Side-chain replacements in a nanobody designed against shikimate kinase

The target is shikimate kinase from Salinispora arenicola, an enzyme of the pathway leading to aromatic amino acids. The site is formed mainly by helices, with some adjoining loops, and mixes charged side chains with hydrophobic patches.

Target sequence: MAPVCVLVGPPGSGKTTVGQALAELLGVEFRDTDLDVEATAGKPISEIFIDEGEAHFRALEREAVAAQLASATGVLALGGGAVLAEQTRAALVGHTVVYLSVELPDAVRRVGLGAGRPLLAVNPRATLKHLLDQRRPYYAAVATATVVTDGRTPEQLAVEVAALLAA

Starting binder, a 118-residue nanobody (VHH): DVQLVESGGGLVQPGGSLRLSCVASGFSVSNYTMGWVRQAPGKGLEWVSEIFVEGLTNYADSVKGRFAISRDNAKNTLYLQMNRLKPEDTAVYYCARSEFNDLTYFYAGQGTQVTVSS

The predicted pose of the binder on its target:
């Protein structure tokens, strides 16, 4: 069994909304590895980071990705950092992977938080752009096709992705 | 309480080397993506390097081949080995940790000054 389409991309690229629209268009199920991780942990990913650390979250994420690649038959969205794991990149070989690209996601500054800690983010958009640029090679390396999401609705993007899958 | 204490900076001539250290407390450096950022005088924050939880390293183009990030889990310490230093490497260097997700970092230390001057 294998997903008909795996969606990758950063937060703000619309993987969930495009994935849901695509699954509806194709008449298949939609699954999201971030939701699977949250269900397994019983709490939001942000709380996993705070309570157990990123390493624990990444272990849950790798397990969720592996399980869904083996069992899912519809549209599968991966969490934004899932492709950082070599195990996950290797598991994606042979799958149809669509990279949902976004040039400037509207992510809020997150550098340096809390009272009494210095805030070093002088230009949060530039800082976020740099962090996301560091990830683009990983998305590109696993992708079989890339779709630019800027300025389009999830329904428009779903039609474009469906056309790519038919080709 | 989370603390990050940078050290190892100093004045060095072009072509020289320094090793920066960041001692962490309140968390284990092995459990988070860790990184180095720098701020040159009058400039914004620049990402320098990171080491992912899985151990993969990444570098800004301006420092590739010259800088090496590493960590020592037993000492709970992050390192930045800086070789073939250039005047444009002059900055305050801060270590950083992933926070609420893998796109958000914070810095809590005073930083360590690196000055490369001929």
């Amino acid at each position: 069994m294998a997903p008909v389409c795996v969606l990758v991309g950063p937060p703000g690229s619309g993987k969930t909304t495009v994935g849901q629209a695509l699954a509806e268009l194709l008449g298949v199920e939609f699954r999201d590895t971030d939701l699977d991780v949250e269900a397994t942990a019983g709490k939001p990913i942000s709380e996993i980071f705070i309570d157990e650390g990123e390493a624990h979250f990444r272990a849950l994420e790798r397990e969720a990705v592996a399980a869904q690649l083996a069992s899912a038959t519809g549209v599968l969205a991966l969490g934004g950092g899932a492709v950082l794991a070599e195990q996950t990149r290797a598991a994606l070989v042979g799958h149809t992977v669509v990279y949902l690209s976004v040039e400037l996601p509207d992510a809020v500054r997150r550098v340096g938080l809390g009272a009494g800690r210095p805030l070093l983010a002088v230009n949060p958009r530039a800082t976020l752009k740099h962090l996301l640029d560091q990830r683009r090679p990983y998305y590109a390396a696993v992708a079989t096709a890339t779709v630019v999401t800027d300025g389009r609705t999830p329904e428009q993007l779903a039609v474009e992705v469906a056309a790519l899958l038919a080709a | 309480d989370v603390q990050l204490v940078e050290s190892g900076g100093g004045l060095v001539q072009p072509g020289g080397s320094l090793r920066l250290s960041c001692v962490a407390s309140g968390f284990s450096v092995s459990n988070y993506t860790m990184g180095w950022v720098r701020q040159a005088p009058g400039k914004g924050l620049e990402w320098v390097s990171e080491i992912f939880v899985e151990g993969l390293t990444n570098y800004a183009d301006s420092v590739k081949g010259r800088f090496a990030i590493s960590r020592d889990n037993a000492k709970n310490t992050l390192y930045l080995q800086m070789n073939r230093l250039k005047p444009e490497d002059t900055a305050v260097y801060y270590c950083a940790r992933s926070e609420f997700n893998d796109l958000t970092y914070f810095y809590a230390g005073q930083g360590t000054q690196v000055t490369v001057s001929s």

All structures and binding outcomes here are computed rather than measured. Numbering is sequential along each chain and follows no antibody scheme. Replacements are always in the binder, and each trial starts from the best design so far and is compared with it.

Trial 1 makes Ser98→Thr, at a serine that hydrogen-bonds to target Glu54. The predicted effect on binding is strongly negative. The variant has no reliable modelled pose. Threonine keeps the hydroxyl, so its extra methyl group may crowd the position or misalign the hydrogen bond.

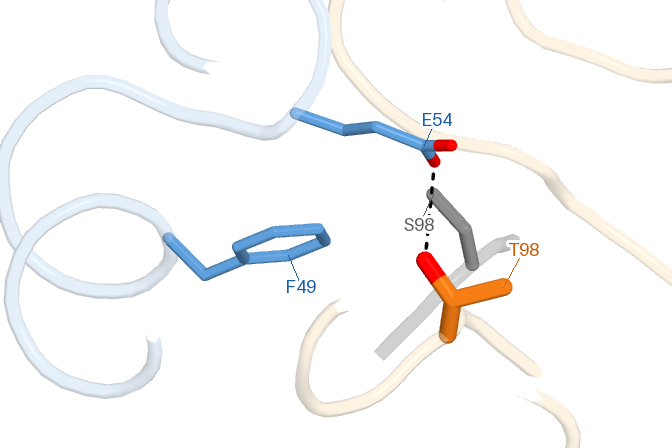
Ser98→Thr near target Phe49 and Glu54, with the old side chain gray, the new one orange and target residues blue. In every panel, a dashed line is a polar contact in that particular model; the discussion ignores those that don't recur across predictions.

Trial 2 combines Glu99→Val, Asp102→Tyr and Tyr107→Val. Binder Asp102 forms salt bridges with target Arg58 and Arg135 but lies near the like-charged target Glu54. Binder Glu99 grazes target Phe49, and binder Tyr107 grazes target Pro118 and Leu120. The set probably makes no difference to predicted binding and is not kept. In a shifted pose, Tyr102 meets target Pro11, Val107 meets target Leu120 and binder Leu103 reaches target Leu128, while binder Phe100 leaves target Ile50. New packing and relief of charge repulsion may offset the lost salt bridges.

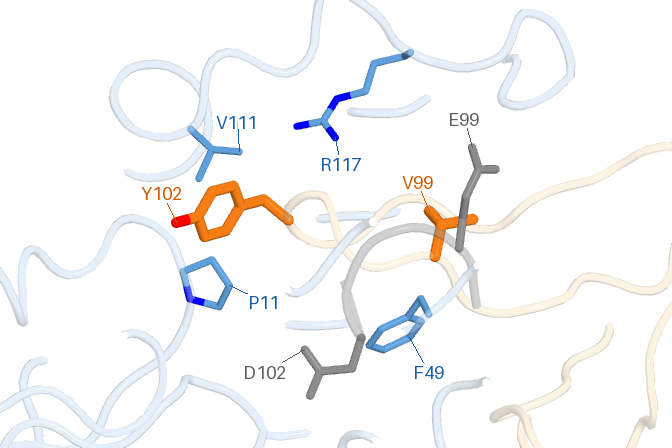
Asp102→Tyr and Glu99→Val near target Pro11, Phe49, Val111 and Arg117, with the old binder laid onto the new pose.

Trial 3 evaluates Asn58→Asp, at a residue in faint contact with target Gln134, and the result is a looser predicted binder. No dependable pose emerges. The two side chains are similar in shape, which suggests that negative charge is unwelcome here.

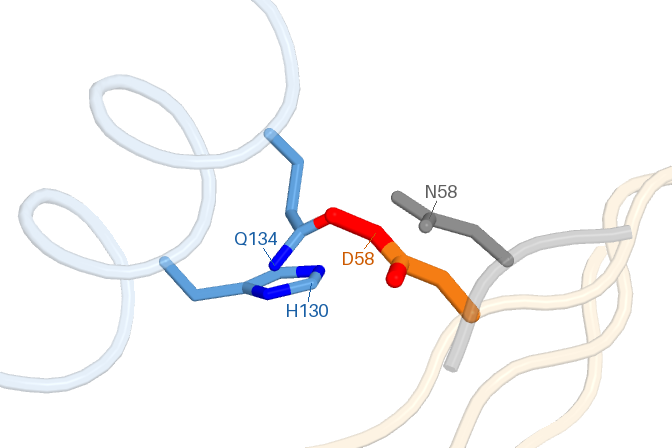
Asn58→Asp near target His130 and Gln134.

Trial 4 makes Phe52→Asn, Phe100→Ala and Phe106→Gly. The first ring rests on target Leu84, the second rests on target Ile50, and the third has no lasting target contact. The computed effect on binding is positive, and all three replacements are carried forward. The pose shifts, seating Ala100 against target Ile45, Ser46 and Phe49, binder Tyr32 against target Phe49, and binder Leu103 against target Leu128. Neither Asn52 nor Gly106 engages the target steadily. The small alanine may allow a closer approach to the helix, although its contribution is not isolated.

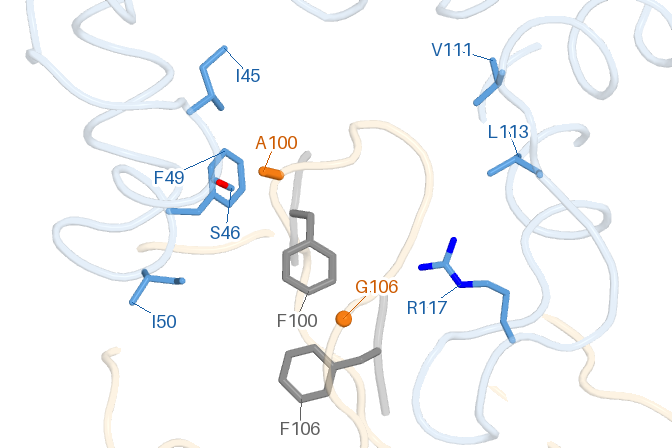
Phe100→Ala and Phe106→Gly, with target residues including Ile45, Ser46, Phe49 and Ile50.

Trial 5 makes Ala100→Met, replacing the methyl group that lies against target Ile45, Ser46 and Phe49. This probably leaves predicted binding unchanged, and alanine stays. Methionine retains only the contact with target Ser46, while a shift lets binder Asn101 hydrogen-bond to target Arg58, perhaps compensating.

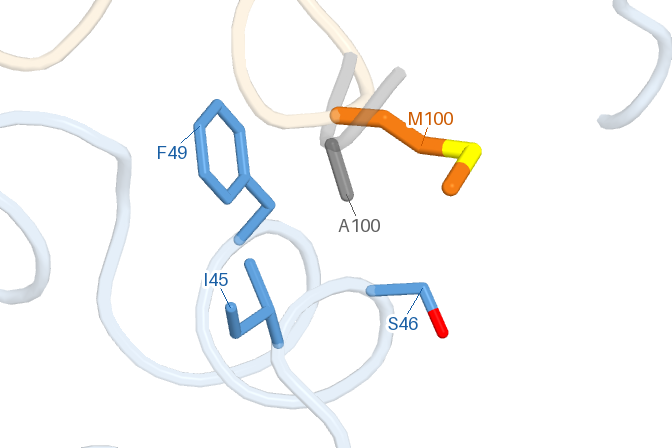
Ala100→Met near target Ile45, Ser46 and Phe49.

Trial 6 evaluates Ser98→Gly with Leu103→Phe. The serine hydrogen-bonds to target Glu54, and the leucine sits against target Pro11, Leu128 and Leu131. The resulting design is predicted to bind more loosely. Phe103 keeps those neighbours and adds target Val111, and the altered pose brings further contacts with target Ala55 and His130, but Gly98 loses the hydrogen bond. That loss may outweigh the gains, though the bulkier ring could also be responsible.

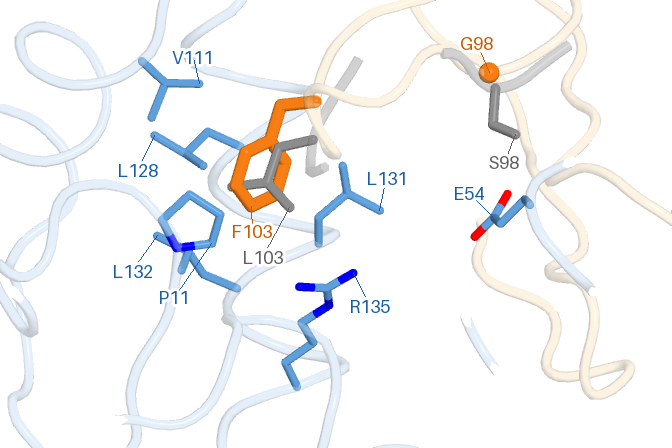
Leu103→Phe and Ser98→Gly, with target residues including Pro11, Glu54, Val111, Leu128 and Leu131.

Trial 7 pairs Glu54→Asp with Tyr107→Ala. The binder's Glu54 lightly brushes target Arg62, Leu84 and Ala85, and its Tyr107 just reaches target Leu120. The modelled effect on binding is positive, and both replacements are carried forward. The pose moves, but neither new residue holds a steady target contact, so the contacts do not explain the gain.

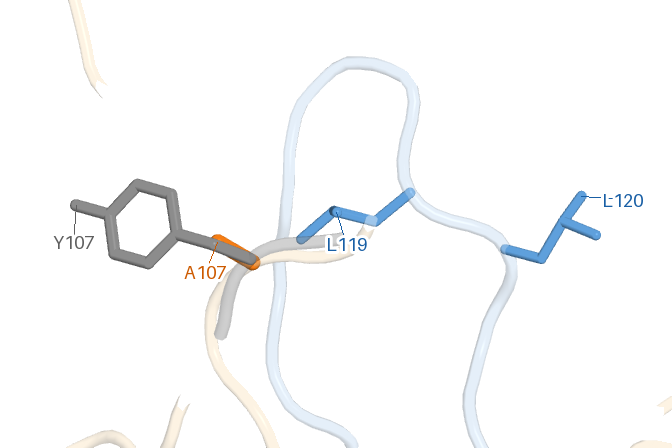
Tyr107→Ala near target Leu119 and Leu120.

Trial 8 makes Thr33→Glu, at a threonine that hydrogen-bonds to target Glu54 through both backbone and side chain. The replacement is expected to impair binding severely. The model cannot place the variant with confidence. A likely cause is that a short hydrogen-bond donor becomes a longer acid facing another acid.

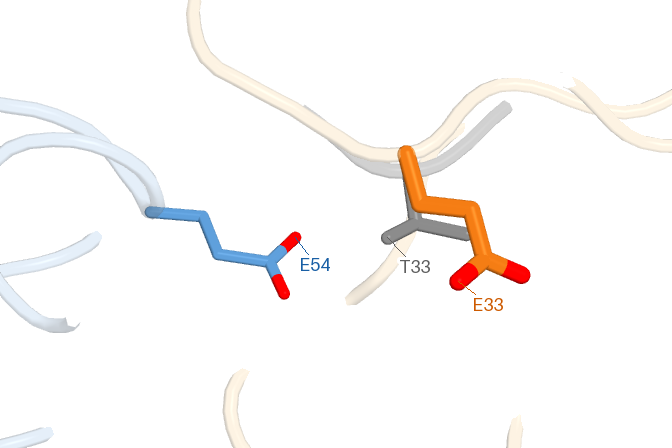
Thr33→Glu near target Glu54.

Trial 9 evaluates Asn31→His, Glu50→Arg and Asp102→Trp. Binder Asn31 hydrogen-bonds backbone to backbone with target Glu54 and Ala55, binder Glu50 grazes target Gln134, and binder Asp102 pairs with target Arg58 and Arg135. The result is a far looser predicted binder. His31 preserves the backbone bonds, and Arg50 just reaches target Thr127. Trp102 lies against target Pro11, Gly80, Leu131 and Arg135 but forms no salt bridge. Removing two acids and adding an arginine may be unfavorable at a site bearing arginines, although no single replacement can be blamed.

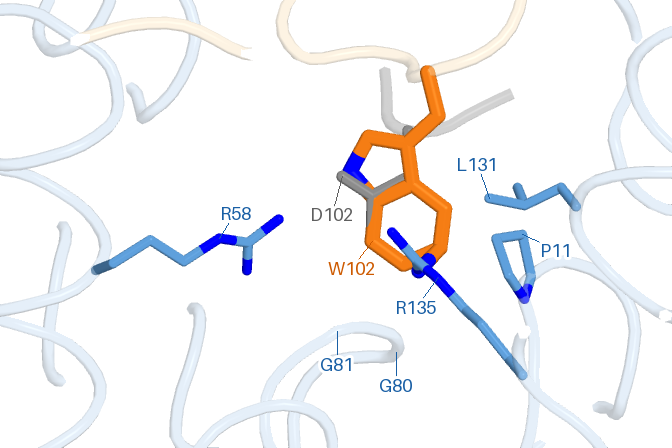
Asp102→Trp near target Pro11, Arg58, Gly80, Gly81, Leu131 and Arg135.

Trial 10 combines Thr33→His, Asp102→Gly and Gly106→Trp. The threonine bonds to target Glu54, the aspartate pairs with target Arg58 and Arg135, and the glycine has no stable target partner. The predicted effect on binding is strongly negative. No trustworthy pose is found, plausibly because two polar anchors are disturbed at once.

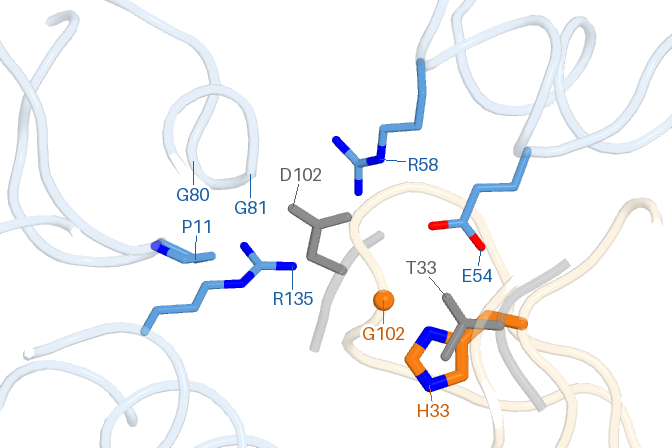
Asp102→Gly and Thr33→His, with target residues including Glu54, Arg58 and Arg135.

Trial 11 makes Glu99→Leu, at a residue that only skims target Phe49. The model indicates that this probably impairs binding. Leu99 remains marginal, near target Ser46 and Phe49, but the pose changes. Binder Asn101 gains contacts with target Phe57 and Arg58, and binder Ala108 with target Leu120, while binder Ala100 loses target Ile45 and Phe49. Trial 5 tolerates a similar loss, so the contacts do not fully explain the decline.

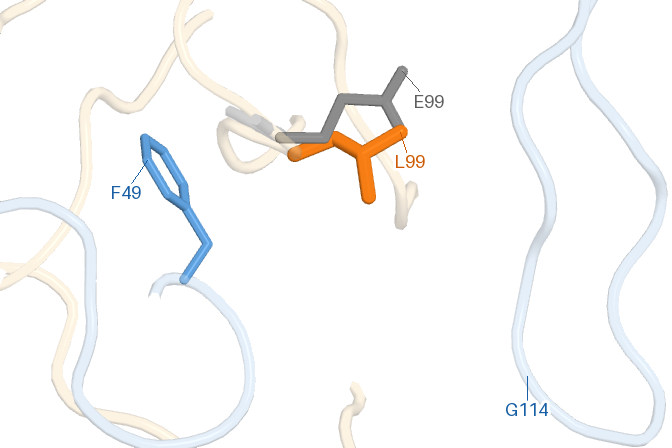
Glu99→Leu near target Phe49 and Gly114.

Trial 12 evaluates Tyr32→Asp with Asn58→Met. The tyrosine hydrogen-bonds to the backbone of target Phe49 and lies against that residue and target Gly53, while the asparagine rests on target Gln134. The resulting design is predicted to bind far more loosely. Asp32 bonds to the backbone of target Glu54 but sits near its negative charge. Met58 touches target Leu84 and Gln134, and the shifted binder gains contacts with target Arg58 and Gln134 while losing one with target Ile45. Loss of the ring and charge repulsion are plausible causes, though the replacements are not separated.

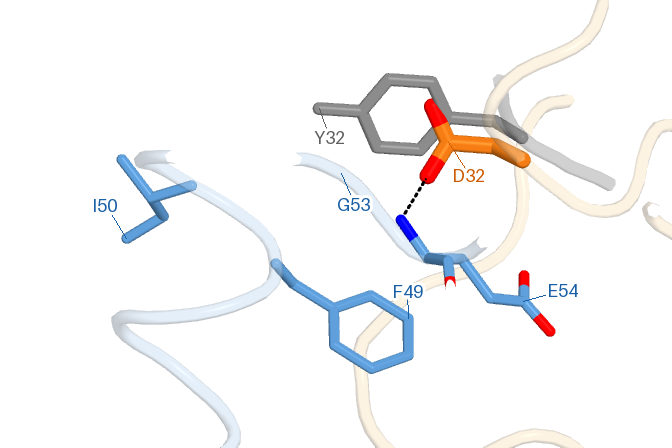
Tyr32→Asp near target Phe49, Ile50, Gly53 and Glu54.

Trial 13 makes Asn58→Leu alone, at the asparagine resting on target Gln134. The computed effect on binding is positive, and leucine is carried forward. It keeps that contact, and the pose adjusts so that binder Trp47 reaches target Leu131 and Gln134 and binder Val53 reaches target Arg58. Together with the aspartate of trial 3, this suggests that a nonpolar side chain, being cheaper to bury, helps this part of the interface close.

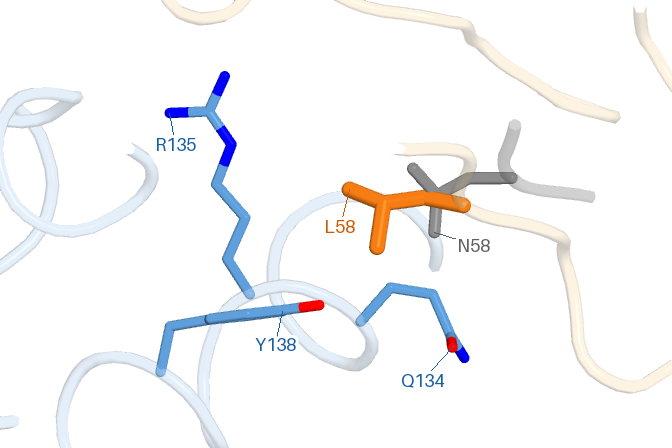
Asn58→Leu near target Gln134, Arg135 and Tyr138.

Trial 14 combines Tyr32→Leu, Asp102→Gly and Leu103→Phe. The tyrosine engages target Phe49 and Gly53, and the aspartate touches target Pro11 and pairs with target Arg135. Binder Leu103 nestles among target Pro11, Leu128, Leu131, Leu132 and Arg135. The set is expected to impair binding greatly. Its pose is too uncertain to interpret, but losing a hydrogen bond and a salt bridge while enlarging an enclosed side chain could account for the result.

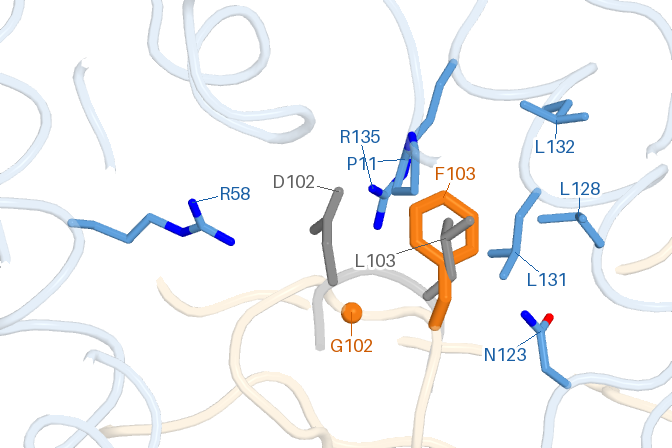
Leu103→Phe and Asp102→Gly, with target residues including Pro11, Leu128, Leu131, Leu132 and Arg135.

Trial 15 evaluates Asn31→Met with Ala107→Asp. The asparagine makes backbone hydrogen bonds with target Glu54 and Ala55, and the alanine has no persistent target contact. The result is predicted to bind about as tightly as the best design so far and is not kept. Met31 retains the backbone bonds and leans on target Ala55, while Asp107 grazes target Leu113 and Arg117. The tolerance probably arises because one position acts through its backbone and the other is peripheral.

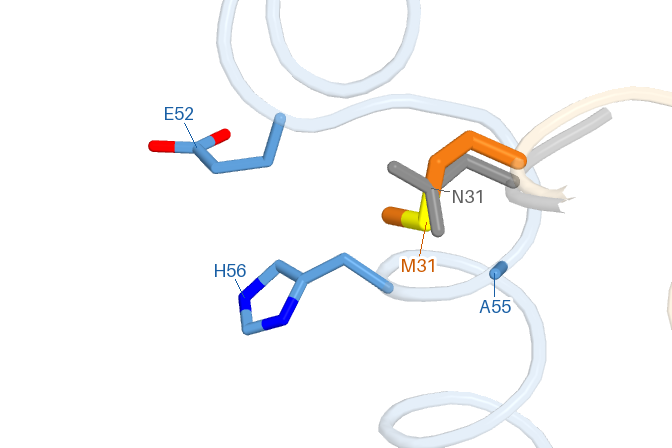
Asn31→Met near target Glu52, Ala55 and His56.

The best design overall is that of trial 13, carrying Phe52→Asn, Glu54→Asp, Asn58→Leu, Phe100→Ala, Phe106→Gly and Tyr107→Ala. It ranks far above the start in predicted binding, and its interface is modelled with confidence.

Final sequence: DVQLVESGGGLVQPGGSLRLSCVASGFSVSNYTMGWVRQAPGKGLEWVSEINVDGLTLYADSVKGRFAISRDNAKNTLYLQMNRLKPEDTAVYYCARSEANDLTYGAAGQGTQVTVSS

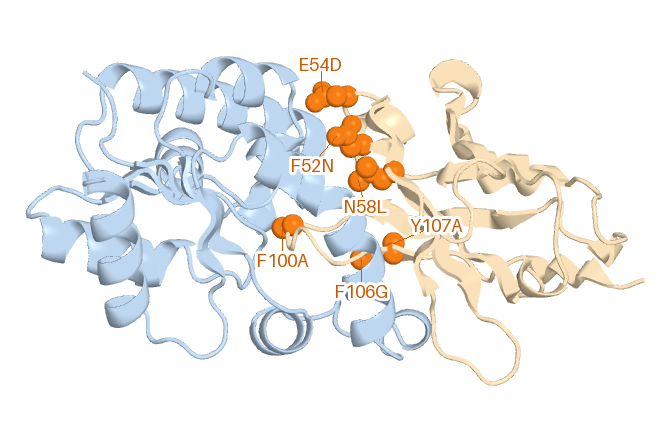
The final complex, with the target pale blue, the binder pale orange and side chains that differ from the start as orange spheres.

The predictions favor a binder that surrounds target Glu54 with hydrogen bonds, from the backbone at binder position 31 and the small hydroxyl side chains of binder Thr33 and Ser98. Beside them, binder Tyr32 and Ala100 cover the patch around target Phe49, with methionine also tolerated at 100. Binder Leu103 suits the hydrophobic patch of target Pro11, Leu128, Leu131 and Leu132, and binder Leu58 and Trp47 supply nonpolar packing around target Gln134. Acids complement the target's arginines: in the final model, binder Asp102 pairs with target Arg135 and binder Asp54 with target Arg62, although tyrosine at 102 is tolerated in one combination.

The predictions disfavor acids at binder positions 33 and 58, threonine at 98 and leucine at 99. Less certainly, because they are tested only in combinations, they also disfavor losing binder Tyr32, glycine at 98, glycine or tryptophan at 102, and phenylalanine at 103.